The target is a DUF6894 family protein from Pseudoroseomonas vastitatis, possibly just one domain of it, and the binder is a nanobody.

Target sequence: MPRFFFDFKDAKLEVRDGEGVDFSSHEEARKEGLATLAGLVRDRMCASHYDPFAMDIRDESGQVFFTATLTLDMRWTDQLSG

Starting design: QVQLQESGGGLVQAGGSLRLSCAASGSINSLAIMGWYRQAPGKQREFVAISLRDYTDYAGSVKGRFTISRDNAKNTVYLQMNSLEPEDTAVYYCNVQQRGREYWGQGTQVTVSA

Structure prediction before any mutation:
């Protein structure tokens, strides 16, 4: 099975994947990577971290073939102004 | 399929320390998010800490006092809890996220006496 590497990053930190995970295809790697990214962002929001968080997936050639960034755009509306 | 077994809870005086362990059985890969949540009586379950490989993050209320770590050879995640306060009293749950699924342990009681 091909091996894929999942790097995660925010504005200040990058966590590079040195181990990798075997998947049957690039599509299966993409699906599981996206599920992991979503779970990380959910838990980061619980820690009050709302900055953009990104994932790159590399194959065995070292080439990034997929990237995704989750970004929240949040604000209070003026309903509270008196 | 992932099964989780927590251990290490107990009674401790304020200022003390405990170390929780959670052993995961089944197929765990390096994309698994492993973490800890807690629930005090009458309160909602709340996030404590997560780990994905070397990446970690913490709830503000425990940052600096609690440290999450993993032993990948044993498929085990730990929570080192220092400087414990009565407000840390709760059932602590291990959580694993993999392949879009969530798994929970049975919980271990931590009680911090004043």
């Amino acid at each position: 099975m091909p091996r894929f590497f999942f790097d995660f990053k925010d504005a200040k930190l990058e966590v590079r994947d040195g181990e990798g995970v075997d998947f049957s295809s690039h599509e299966e790697a993409r699906k599981e990577g996206l599920a992991t990214l979503a779970g990380l962002v959910r838990d980061r929001m619980c820690a009050s971290h709302y900055d953009p968080f990104a994932m790159d997936i590399r194959d065995e050639s070292g080439q990034v073939f997929f990237t995704a960034t989750l970004t929240l755009d949040m604000r209070w509306t003026d309903q509270l102004s008196g | 399929q992932v099964q989780l077994q927590e251990s290490g809870g107990g009674l401790v005086q304020a200022g003390g320390s405990l170390r929780l362990s959670c052993a995961a059985s089944g197929s765990i890969n390096s994309l698994a998010i492993m973490g800890w949540y807690r629930q005090a009586p009458g309160k909602q379950r709340e996030f404590v800490a997560i780990s994905l490989r070397d990446y970690t993050d913490y709830a503000g209320s425990v940052k600096g006092r609690f440290t999450i770590s993993r032993d990948n050879a044993k498929n085990t995640v730990y929570l080192q809890m220092n400087s414990l306060e009565p407000e840390d009293t709760a059932v602590y749950y291990c959580n694993v996220q993999q392949r879009g699924r969530e798994y929970w342990g049975q919980g271990t009681q931590v009680t911090v006496s004043a």

Residues are numbered sequentially along each chain, without an antibody numbering scheme. The structures and effects described here come from a computer model and are plausible predictions that no experiment has checked.

The starting design lies across helices and neighboring strands of the target. CDR1 meets a largely hydrophobic surface that includes the target's F6, F8 and F23, while CDR2 stretches from the target's D17 to its H49. The framework and CDR3 supply polar contacts to the target's R42 and D43, and CDR3 also reaches its E32. Each candidate is compared with the template, the best design up to that point.

What happens with Y to W at position 58 and Q to Y at position 97? The binder's Y58 only grazes the target's A47, while Q97 in CDR3 hydrogen-bonds to the target's D43. The pair brings a large predicted loss. W58 remains peripheral, Y97 rests on the target's G39 without the bond to D43, and the binder's Y37 loses its bond to the target's R42. Disrupting this polar cluster may be the cost, though neither substitution is tested alone.

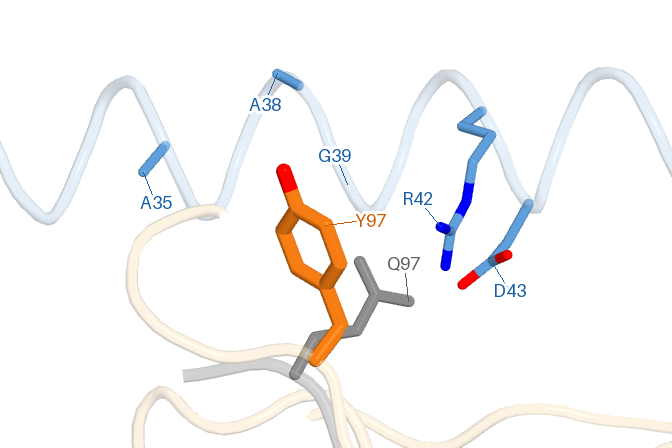
Q to Y at position 97, with the old side chain gray, the new one orange and target residues, including G39, R42 and D43, blue. In every panel, a dashed line is a polar contact in that particular model; the text goes by what most predictions agree on, which may be fewer bonds.

What about D to E at position 57? This CDR2 aspartate hydrogen-bonds to the target's H49. The result is a predicted gain, and the candidate becomes the template. Glutamate keeps that bond, lies against the target's H49 and R44, and forms a salt bridge with R44. Its extra methylene probably brings the negative charge within reach of the arginine.

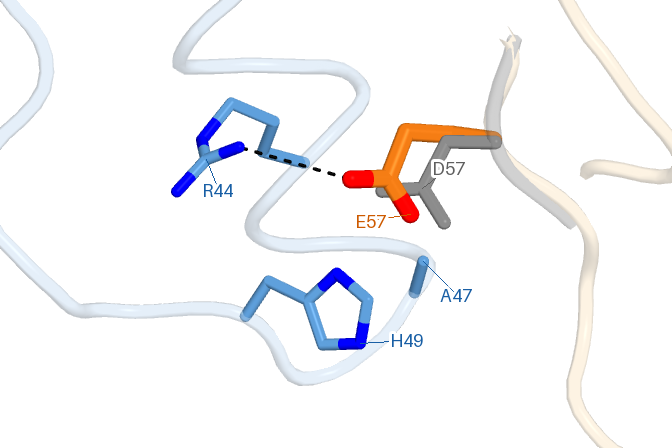
D to E at position 57, with the target's R44, A47 and H49.

How does I to N at position 50 fare? The isoleucine, in CDR2, rests against the target's D43. The prediction is essentially unchanged, so the template stays. Asparagine keeps the contact and adds a hydrogen bond to D43, which apparently brings no net advantage in this template.

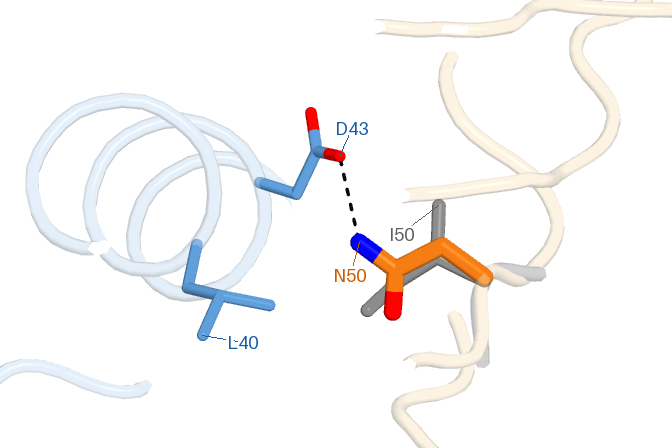
I to N at position 50, with the target's L40 and D43.

What does L to I at position 31 do? This CDR1 leucine nestles among the target's F6, F8, F23, E32 and T36. There is no clear predicted change, and leucine is kept. Isoleucine holds on to the target's F6 and E32 and picks up V21 while leaving the others. An equally large hydrophobic side chain seems able to serve in a somewhat different position.

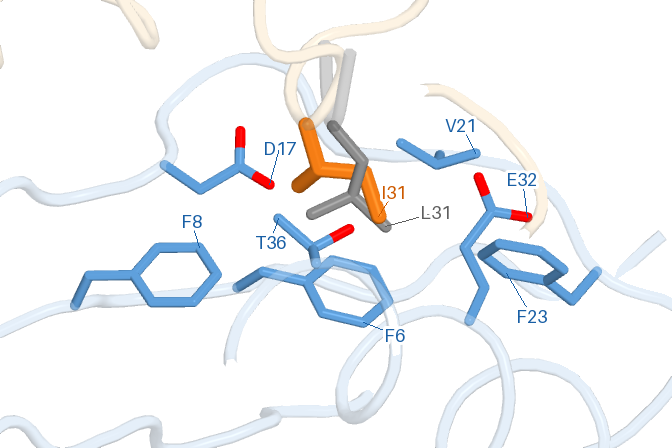
L to I at position 31, with the target's F6, F8, V21, F23, E32 and T36.

What follows from R to H at position 53? The binder's arginine forms a salt bridge with the target's D17 and a hydrogen bond to the backbone of its F6. The candidate comes out level with the template and is set aside. Histidine keeps the backbone bond and lies against the target's F8, V15 and D17. That packing may offset the loss of salt bridges both here and at the binder's E57.

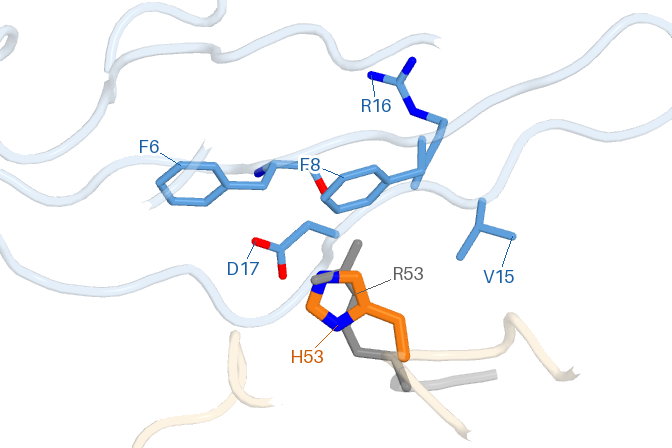
R to H at position 53, with the target's F6, F8, V15 and D17.

And E to Q at position 57? The glutamate pairs with the target's R44 and hydrogen-bonds to its H49. A large predicted loss follows. Glutamine still bonds to H49 but leaves R44, and the binder's R53 loses its bond to the target's backbone. Since glutamine and glutamate are nearly the same shape, the missing negative charge is the likely cause.

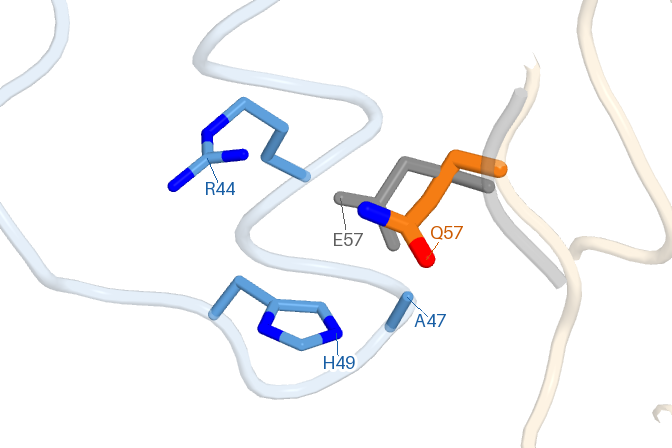
E to Q at position 57, with the target's R44, A47 and H49.

What if I to Y at position 33 accompanies E to Q at position 57? The binder's I33 sits against the target's helix at T36, G39 and L40, and E57 engages the target's R44 and H49. This candidate shows a large predicted loss. Y33 touches only G39, perhaps because the ring is too bulky to settle against the helix, and Q57 makes just glancing contact. Q57 is costly by itself, so the tyrosine's share is uncertain.

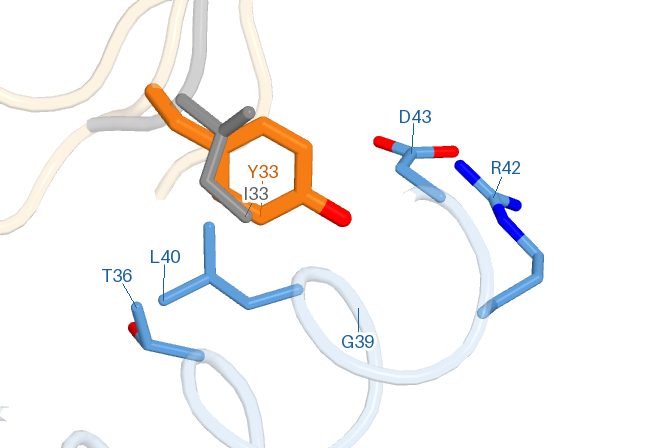
I to Y at position 33, with the target's T36, G39 and L40.

How do L to G at position 52 and Y to R at position 55 work together? The binder's L52 touches the target's F8 and L40, while Y55 lies among the target's L13, V15, L40, R44 and F53 and hydrogen-bonds to R44. Together they give a predicted loss. Glycine gives up nearly all the leucine's packing. R55 bonds to the target's backbone and pairs with its D10, but brings positive charge close to its R44. Either lost packing or repulsion could outweigh the new bonds.

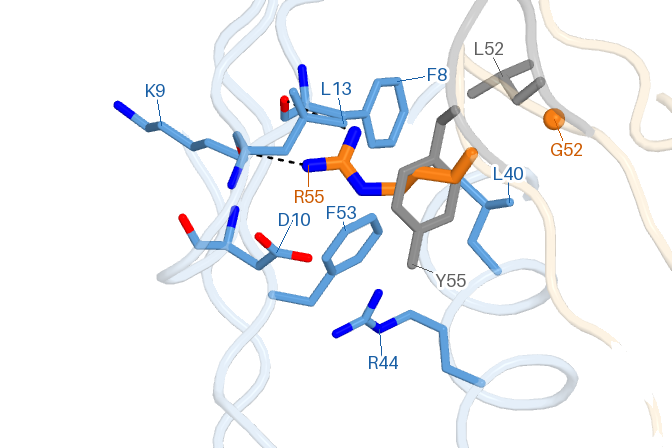
Y to R at position 55 and L to G at position 52, with the target's F8, D10, L13, L40, R44 and F53.

What comes of N to R at position 29? In the template, this CDR1 asparagine touches the target's V21 and hydrogen-bonds to its E32. The prediction hardly moves, and asparagine stays. Arginine keeps the V21 contact and forms a salt bridge with E32, apparently trading one polar interaction for another of similar value.

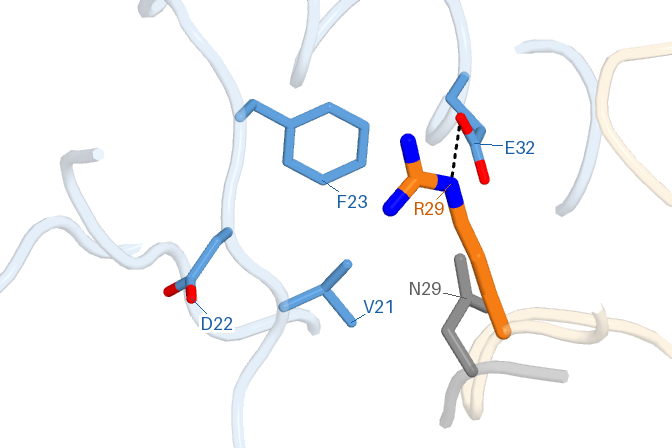
N to R at position 29, with the target's V21 and E32.

What about L to F at position 52 with E to D at position 102? The binder's L52 contacts the target's F8 and L40, and E102 in CDR3 forms a salt bridge with the target's R42. The pair yields a predicted gain, and both substitutions enter the template. F52 extends the packing to the target's V15 and T36, while D102 keeps the bridge. Fuller coverage of this hydrophobic patch is a plausible reason, although the two effects are not separated. The gain comes even though the binder's E57 loses its salt bridge in this model.

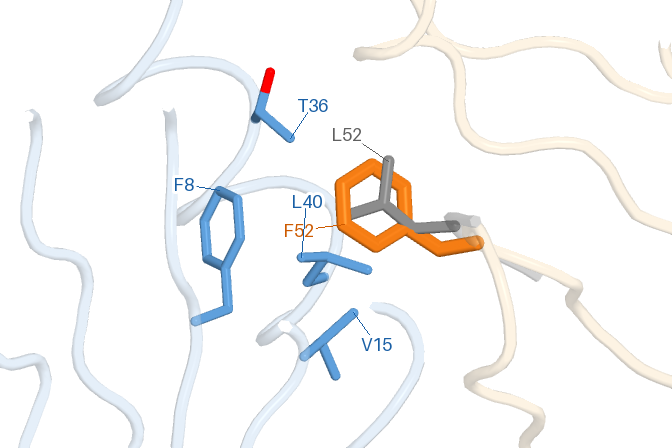
L to F at position 52, with the target's F8, V15, T36 and L40.

How does the design respond to L to Y at position 31 and D to N at position 54? The binder's L31 now contacts the target's F6, F8, V21, F23, E32 and T36, whereas D54 merely brushes the target's V15. The predicted loss is large. Y31 leaves the phenylalanines and hydrogen-bonds to the target's D17 and the backbone of its G20, while N54 stays marginal. Tyrosine may not fit where leucine sits, though a contribution from N54 cannot be excluded.

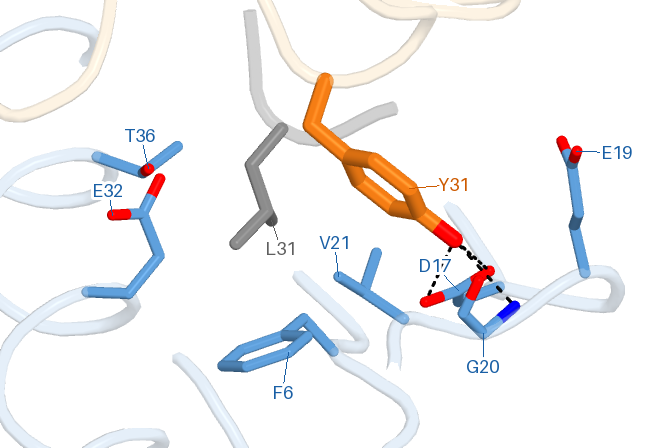
L to Y at position 31, with the target's F6, D17, G20 and V21.

What does I to N at position 50 do in the current template? The isoleucine still leans on the target's D43. This time there is a predicted gain, and N50 is carried forward. Asparagine again hydrogen-bonds to D43, a natural partner for its amide. Elsewhere, the binder's L31 gains a backbone hydrogen bond with the target's T36, and Y55 shifts from the target's R44 to the backbone of its F8. The local contacts do not explain the different outcome, which may depend on the surroundings, now including F52 and D102.

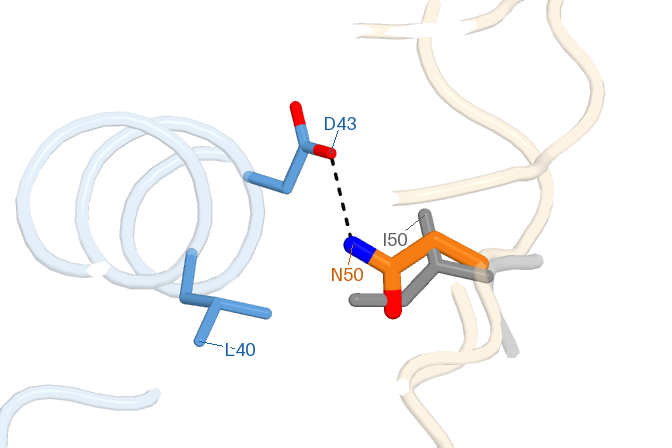
I to N at position 50, with the target's L40 and D43.

What happens with E to R at position 57 and D to S at position 102? Both binder acids form salt bridges in this template, E57 with the target's R44 and D102 with its R42, and E57 also touches the target's A47 and H49. The outcome is a large predicted loss. R57 bonds to the backbone of the target's D43 but sits beside the like-charged R44, and S102 makes no lasting contact. Losing the charge pairing with both arginines is the likely cause.

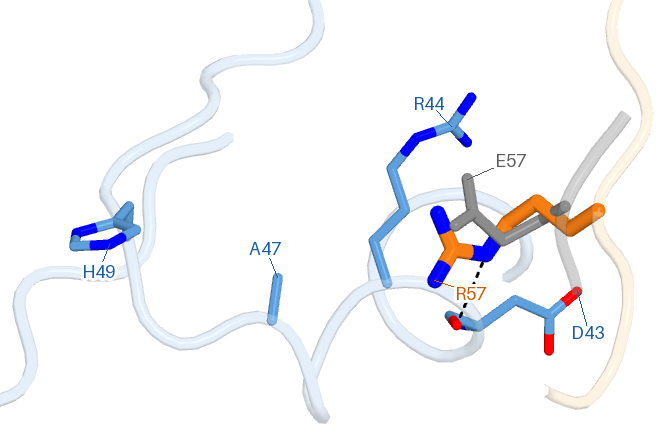
E to R at position 57, with the target's D43, R44, A47 and H49.

And E to K at position 57 with A to F at position 59? The binder's E57 links the target's R44 and H49, while A59 scarcely reaches the target's A47. Here the model predicts a large loss. K57 lies against R44 without the bond to H49, and F59 only skims the target's C46. Repulsion between lysine and arginine would fit the other results at position 57, though F59 is not tested separately.

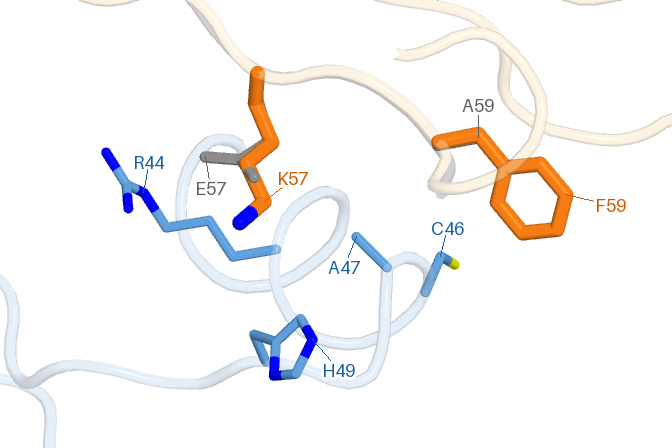
E to K at position 57 and A to F at position 59, with the target's R44, C46, A47 and H49.

How do N to F at position 29 and F to L at position 52 fare? The binder's N29 touches the target's V21 and bonds to its E32, and F52 covers the target's F8, T36 and L40. A large predicted loss results. F29 lies against the target's V21, F23 and E32 without the hydrogen bond, and L52 no longer reaches T36. The binder's L31 also loses the target's F8, F23 and E32, so F29 may be crowding it out, but the cost cannot be assigned to either substitution.

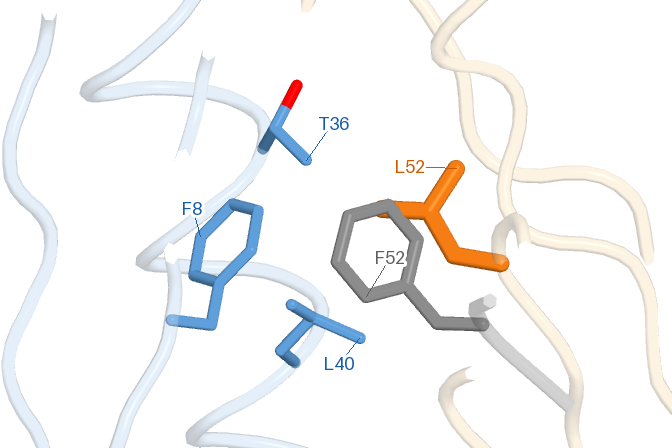
F to L at position 52, with the target's F8, T36 and L40.

What does L to V at position 31 bring? The leucine contacts the target's F6, F8, F23 and E32 and makes a backbone hydrogen bond with its T36. The substitution causes a large predicted loss. Valine reaches only the target's F6 and V21, and the binder's N29 loses its bond to the target's E32. One carbon smaller than leucine or the isoleucine tolerated earlier, valine probably leaves the site underfilled.

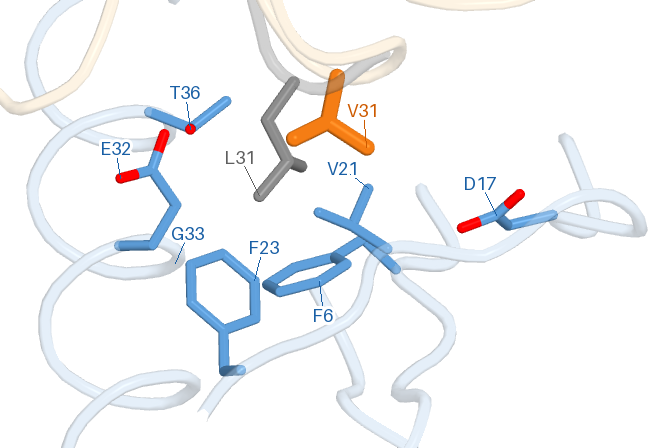
L to V at position 31, with the target's F6, V21, F23, E32 and T36.

What about L to S at position 31? The leucine being replaced sits between the target's phenylalanines and its helix at E32 and T36. This, too, is a large predicted loss. Serine makes only faint contact with the target, and the binder's N29 again loses its bond to E32. A small polar side chain seems unable to fill this hydrophobic site.

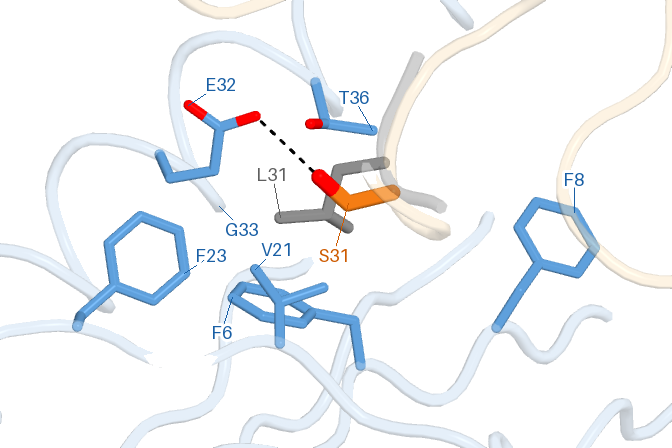
L to S at position 31, with the target's F6, F8, F23, E32 and T36.

The best design overall carries I to N at position 50, L to F at position 52, D to E at position 57 and E to D at position 102. It shows a large predicted gain over the start, and its interface is modelled with confidence.

Final design: QVQLQESGGGLVQAGGSLRLSCAASGSINSLAIMGWYRQAPGKQREFVANSFRDYTEYAGSVKGRFTISRDNAKNTVYLQMNSLEPEDTAVYYCNVQQRGRDYWGQGTQVTVSA

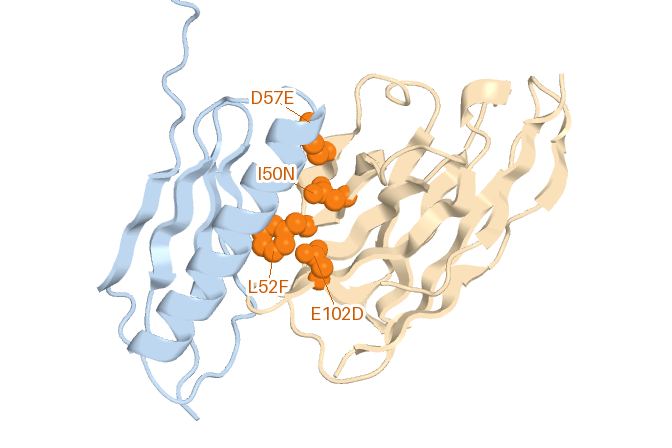
The whole final complex, with the target pale blue, the binder pale orange and side chains that differ from the start as orange spheres.

For this target, the predictions favor well-fitted hydrophobic side chains flanked by acids that face its arginines. Binder position 31 needs something the size of leucine or isoleucine beside the target's F6. The best design adds I33 against the helix, F52 over the target's F8, T36 and L40, and Y55 along the strands, though these are varied only in paired substitutions. Glutamate is favored at position 57, beside the target's R44 and H49. The target's R42 and D43 are met by polar binder residues: Y37, Q97, D102 and, with a benefit that depends on the template, N50. Positions 29 and 53 allow some polar alternatives.

The predictions argue against small side chains at position 31 and neutral or positive ones at position 57. Less certainly, they also disfavor tyrosine at 31, 33 or 97, phenylalanine at 29, glycine at 52, arginine at 55 and removal of the acid at 102.